# Tuning a helical minibinder against a polyketide cyclase family protein

Target, from the polyketide cyclase / dehydrase and lipid transport family: MRYVDRPRTQCEILVGAPLPQVWELVVDIELPARLSDELHRVEWIDGTAEATLGARFLGYNQNRWFGEWRMLSQVVELEPNRVFAWAVMDVDGRFGPATEDPTSASATWRFDLEPETDGVRLRESVRVGPGRSGLNLAIERFGDEEKQVTGRLDMLRESMQRTLAGIKALAETDR

Starting binder, 64 residues: SAKEAYEELKEFAKEKGSKALYNNIEDFYDELEEKYKDESGEEVDEKIEEELFAYVEAHTMSSQ

The two are predicted to dock like this:
Amino acid sequence: MRYVDRPRTQCEILVGAPLPQVWELVVDIELPARLSDELHRVEWIDGTAEATLGARFLGYNQNRWFGEWRMLSQVVELEPNRVFAWAVMDVDGRFGPATEDPTSASATWRFDLEPETDGVRLRESVRVGPGRSGLNLAIERFGDEEKQVTGRLDMLRESMQRTLAGIKALAETDR
Amino acid sequence: SAKEAYEELKEFAKEKGSKALYNNIEDFYDELEEKYKDESGEEVDEKIEEELFAYVEAHTMSSQ
């Protein structure tokens, strides 16, 4: 799989909690910062405190070797209790030309919620590109494009598995 | 040193809970050792260390 093939991956989990409670966790953009060692702060920049279609937020990341960086996100899909999606843009130009255009997103993330007899089927998916990210830098510096893409998708799927497990734990503990 | 960076970055992958990153670091280090197998010395060691950190940086800077 090559970068131009619009690489994507997904995973899902069953959450034993009512759909509206799972939805409130999913649209809480500050929740990933509580679940991550790297993403440590998230803030809305459109003057709203809740998810709305087209609303934008900044995520602030840090790492002990690589310093700090931020990414701009925009809500691109919002269907209450069913779908929440956002596009992530390289606003500071760390991986290429700076952009705030969601059609040039480095990645687009999506949650899907489906009611089940015993809870909610919660799926998270990510699509990489067409905007640039660290993946492009890895391909350019190290080659082996298909290996870099596959390795990146594997890491993203693991990250989503951890996010879903965290949401499950919170939803099931707080009910 | 390259060996010290290698061990630190593997521990980092463990802290993140990423088996994929851990395995990819191991594979990349093996590739670097093969690439530089006919070379030795402090300059090669520093180059491998630099490549390891660049590799991990490129693959861990978040898309969130």

The site combined exposed hydrophobic side chains with charged ones. Binder helix 1 lay against target R64 and W65, and the start of helix 2 met target M155 and E158. Helix 3 ran between target W65 and F66 on one side and A138, R141 and F142 on the other, while the tail reached target W69, F95 and W109.

All structures were predicted by computer, and all outcomes came from evaluating their interfaces, not from measurement. Each candidate was compared with the template, the best design up to that point. Residues belong to the binder unless assigned to the target.

## 1. E57M/A58F

E57M/A58F came out ahead in the prediction and became the template. On helix 3, M57 kept glutamate's contact with target F66. Alanine 58 had touched only target A138, whereas phenylalanine also reached G134, L137, R141 and F142, and its backbone hydrogen-bonded to target R152. Fuller packing probably helped, although neither mutation was tested alone.

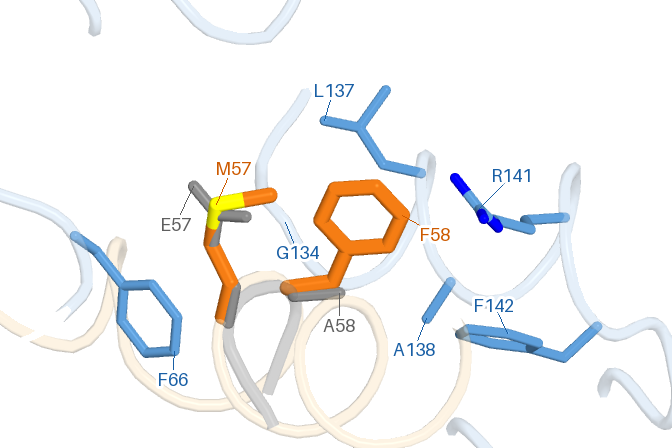
E57M/A58F beside target F66, L137, A138, R141 and F142, with old side chains gray, new ones orange and target residues blue. These views use one predicted model apiece and draw its polar contacts as dashes; a bond that most other predictions lack is treated as absent in the text.

## 2. E51R/F58M

E51R/F58M scored below the template. Reversing the charge at position 51 turned a salt bridge with target R141 into a close pairing of positive charges. M58 kept most of the ring's partners but missed target F142. Repulsion, poorer packing or both may have been responsible.

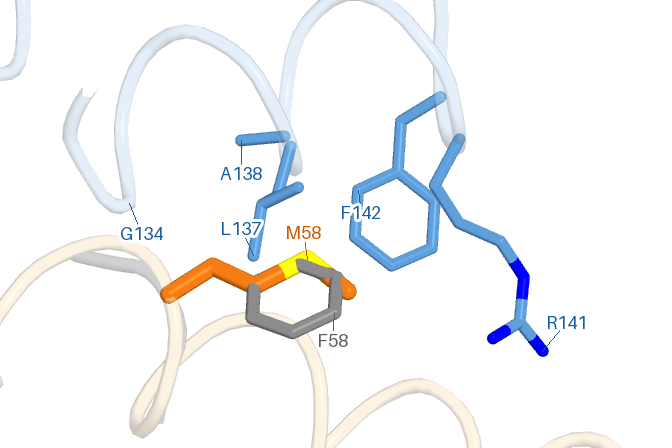
F58M beside target G134, L137, A138, R141 and F142.

## 3. E15W/F58T

Predicted binding was weaker for E15W/F58T. In helix 1, W15 traded a salt bridge with target R64 for packing against target D37, E38, N63 and W65, while L9 and F53 lost touch with target W65. The small T58 reached only target L137 and A138. Tryptophan's new contacts apparently did not offset these losses.

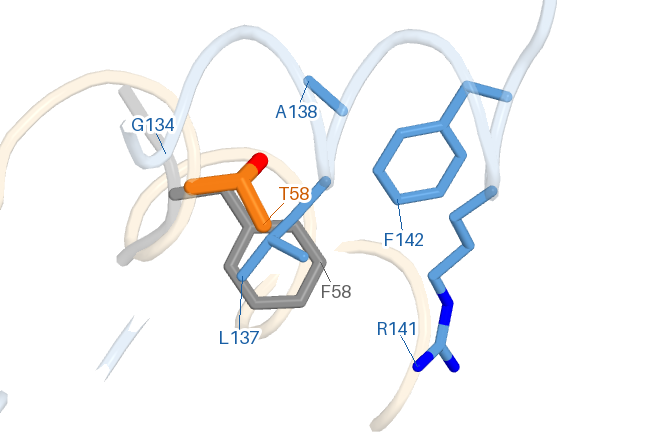
F58T with target L137, A138, R141 and F142.

## 4. F58M/M61I

F58M/M61I had lower predicted affinity. In the tail, I61 retained target W69 and F95 and added a backbone hydrogen bond to the former. M58 lost target G134 and the backbone bond to target R152. Both methionine candidates had fallen behind, suggesting that a flexible chain replaced the broad, rigid ring poorly.

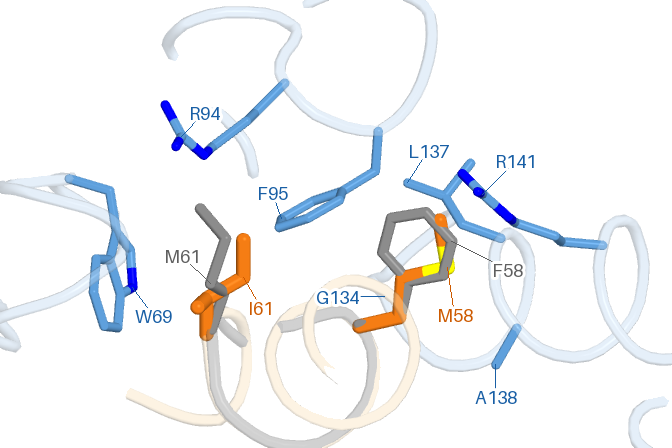
F58M/M61I among target W69, F95, L137, A138 and R141.

## 5. L21K/V56A

L21K/V56A came out far behind in the prediction. On helix 2, K21 still touched target M155 and formed a salt bridge with target D37, but brought positive charge near target R162. K16 lost its bridge to target E38, and A56 touched target W65 instead of F66. Charging one hydrophobic position and shrinking another plausibly outweighed the new bridge.

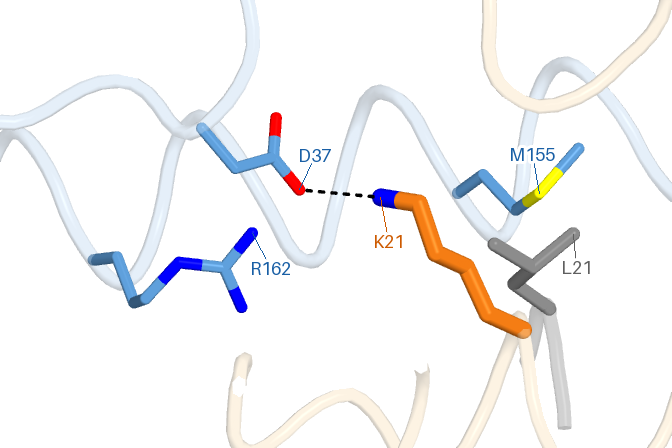
L21K near target D37, M155 and R162.

## 6. G17A/H59D

G17A/H59D scored far below the template. The backbone of loop residue G17 had bonded to target R162, while H59 had nestled against target A138, Q148 and M155, hydrogen-bonding to Q148. The candidate could not be placed reliably on the target, so there were no new contacts to explain the result.

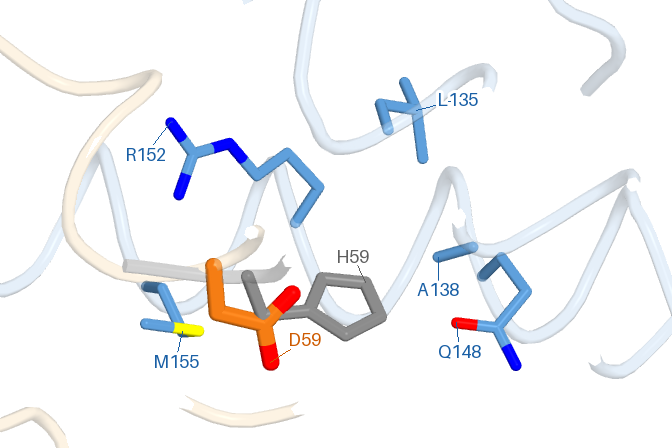
H59D with target A138, Q148, R152 and M155.

## 7. E15V/M57I

E15V/M57I left predicted affinity about unchanged and was not kept. V15 gave up the salt bridge with target R64 and found no lasting partner, while I57 touched target W65 as well as F66. Either that bridge mattered little or the added packing compensated.

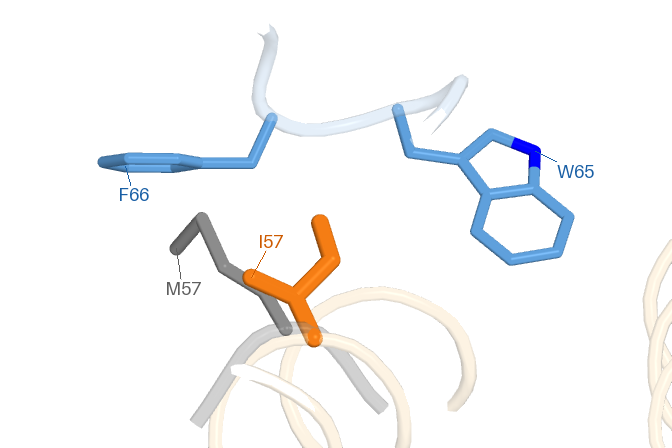
M57I beside target W65 and F66.

## 8. F12Y/H59R

F12Y/H59R was expected to be a weaker binder. Y12 stayed against target W65 and added hydrogen bonds to target E38 and N63. R59 bonded to the backbone of target G151 but abandoned target A138, Q148 and M155. Histidine's compact fit may have been worth more than the added polar contacts.

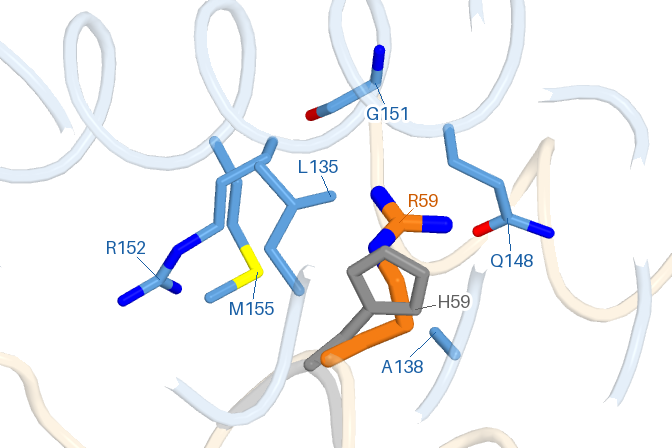
H59R among target A138, Q148, G151, R152 and M155.

## 9. S18N/L21V

With S18N/L21V, predicted binding was much weaker. In the loop before helix 2, N18 touched target M155 but lost serine's hydrogen bond to target E158. The shorter V21 no longer reached target M155, and H59 lost its hold on target R152 and M155. The disturbance therefore seemed to spread to helix 3.

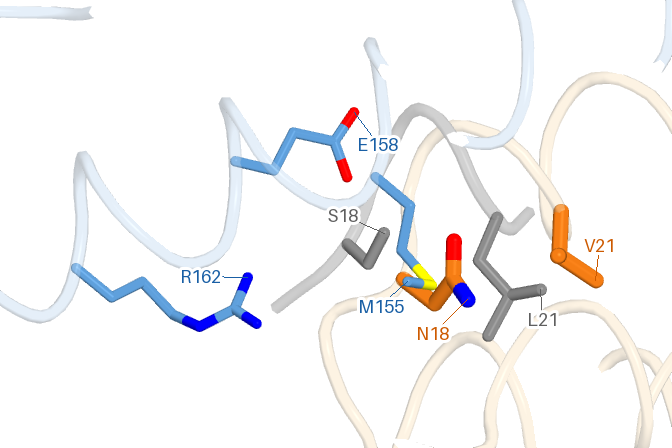
S18N/L21V near target M155, E158 and R162.

## 10. A20S/S62G

A20S/S62G scored above the template and replaced it, carrying E57M/A58F along. S20 packed less widely than alanine but added a hydrogen bond to target E158, whose carboxylate suits a hydroxyl partner. G62 lost serine's bond to target R152 and only grazed the surface.

Meanwhile, the backbones of F58 and M61 bonded to those of target L135 and G134, respectively. Glycine's flexibility may have let the tail settle, though either mutation could have supplied the gain.

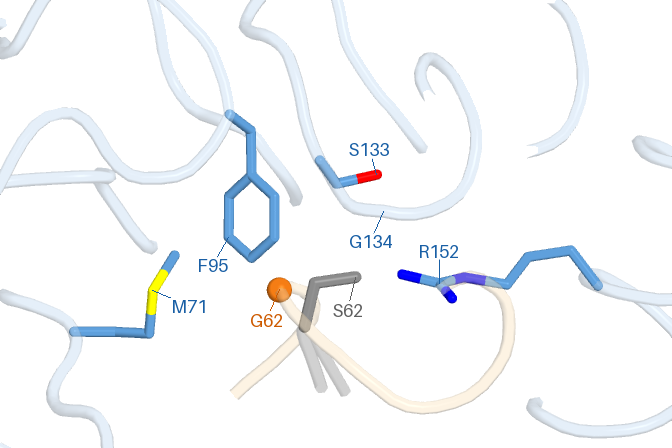
S62G among target M71, F95, S133, G134 and R152.

## 11. F12E/H59W

F12E/H59W fell behind the new template in the prediction. E12 kept contact with target W65 and paired with target R64. The bulky W59 gained target G151 and M155 but lost target A138 and the hydrogen bond to Q148. The links from S20 to target E158 and from E51 to target R141 also suffered, suggesting that the larger ring shifted the binder.

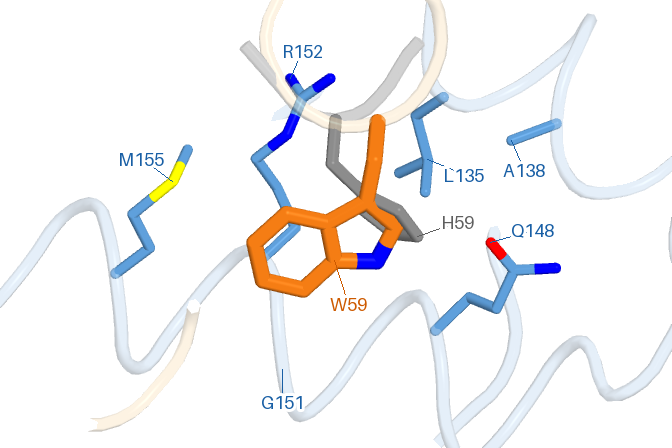
H59W beside target A138, Q148, G151, R152 and M155.

## 12. K19E/A54L

K19E/A54L scored about level with the template, which was retained. Position 19 bonded to target E158 through its backbone, which may explain why charge reversal was tolerated. Alanine 54 had rested against target R141, and the larger leucine merely brushed target R141 and F142.

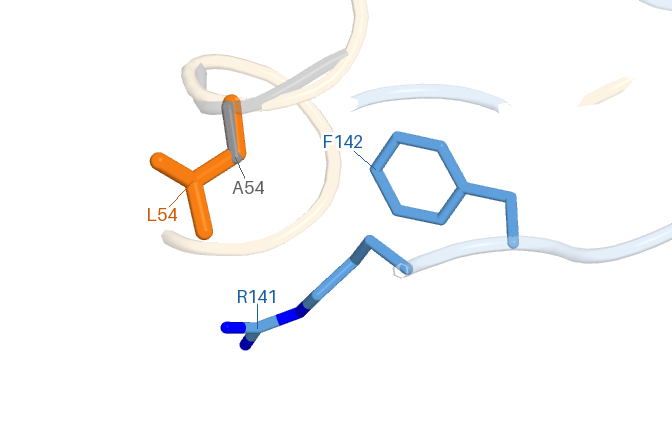
A54L near target R141 and F142.

## 13. E50D/F58Q

Predicted affinity was lower for E50D/F58Q. The shorter D50 lost its salt bridge to target R141. Q58 kept target L135, L137 and A138 but lost R141 and R152. As with methionine and threonine, removing the aromatic ring was a plausible cause.

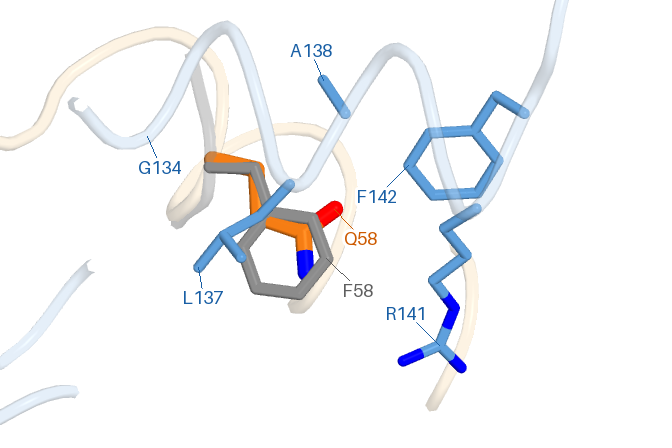
F58Q with target L137, A138, R141 and F142.

## 14. A54E/Y55P

A54E/Y55P was expected to be a much weaker binder. E54 formed a salt bridge with target R141 as E51 lost its own. P55, like tyrosine, touched target F142, but proline lacks the amide hydrogen a helix needs. Distortion of helix 3 could explain why H59 also parted from target A138.

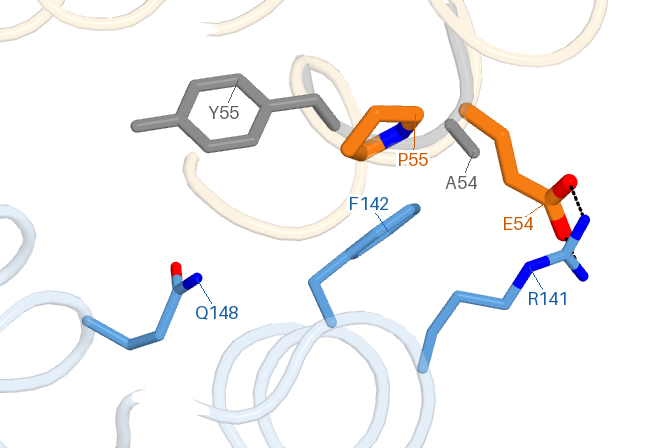
A54E/Y55P beside target R141, F142 and Q148.

## 15. V56I/H59D

V56I/H59D came out far behind in the prediction. I56 lost valine's contact with target F66. D59 retained only the backbone bond to target R152, giving up target A138 and Q148. Both candidates carrying H59D had dropped sharply, suggesting that a short, charged side chain could not substitute for histidine's ring.

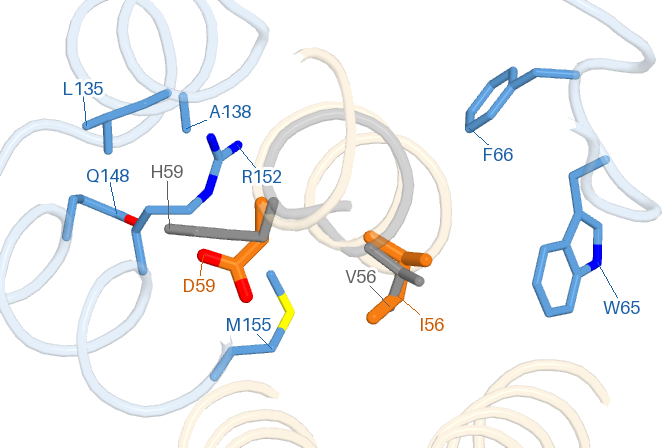
V56I/H59D among target F66, A138, Q148 and R152.

## 16. E50D/F53L

Predicted binding was essentially unchanged by E50D/F53L, and the template stayed. L53 preserved phenylalanine's contact with target W65, while D50 again lost the bridge to target R141. Tolerance of E50D here pointed to F58Q as the likelier liability in candidate 13.

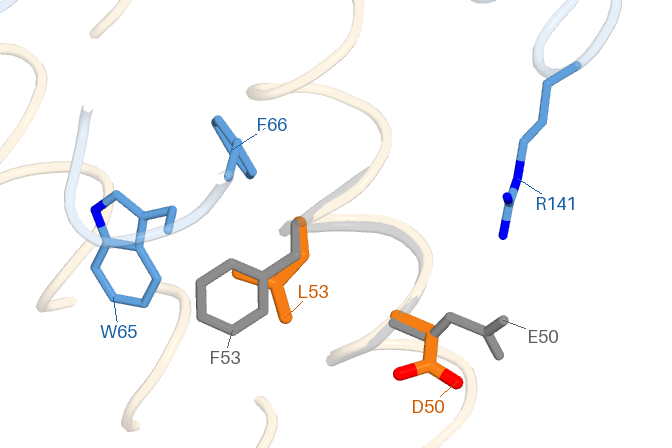
E50D/F53L near target W65, F66 and R141.

## The final design

Candidate 10, carrying A20S/E57M/A58F/S62G, was the best overall. It scored above the starting binder, and its interface was predicted with confidence.

Final sequence: SAKEAYEELKEFAKEKGSKSLYNNIEDFYDELEEKYKDESGEEVDEKIEEELFAYVMFHTMGSQ

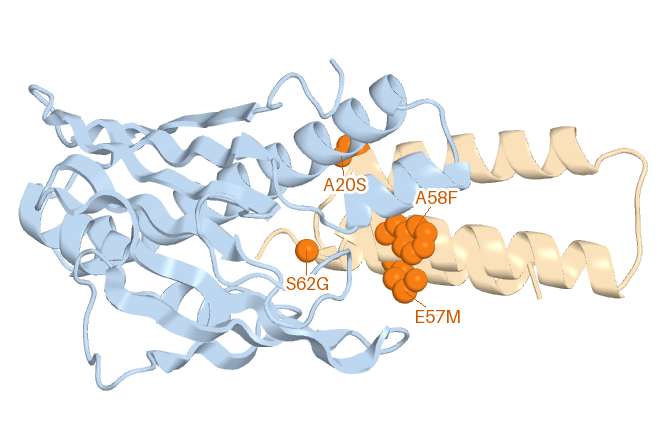
The final complex, with the target pale blue, the binder pale orange and side chains that differ from the start as orange spheres.

## What the target favored

Because mutations came in pairs, preferences at single positions remain inferences. The predictions favored an unbroken helix 3 with phenylalanine at 58 against target L137, A138 and R141, and histidine at 59 bonded to target Q148. They also favored valine at 56 and a hydrophobic residue at 57 beside target F66, and an acid at 51 facing target R141.

Around the start of helix 2, the preferred pattern was serines at 18 and 20 for target E158 and leucine at 21 for target M155. Glycine at 62 accompanied new backbone pairing with the target. Positions 15, 19, 50, 53 and 54 each accepted a substitution with little predicted effect.

The predictions argued against proline within helix 3, positive charge at 21 or 51, a shorter side chain at 21, loss of the ring at 58, and arginine, tryptophan or especially aspartate at 59. New contacts elsewhere did not make up for disturbing these positions.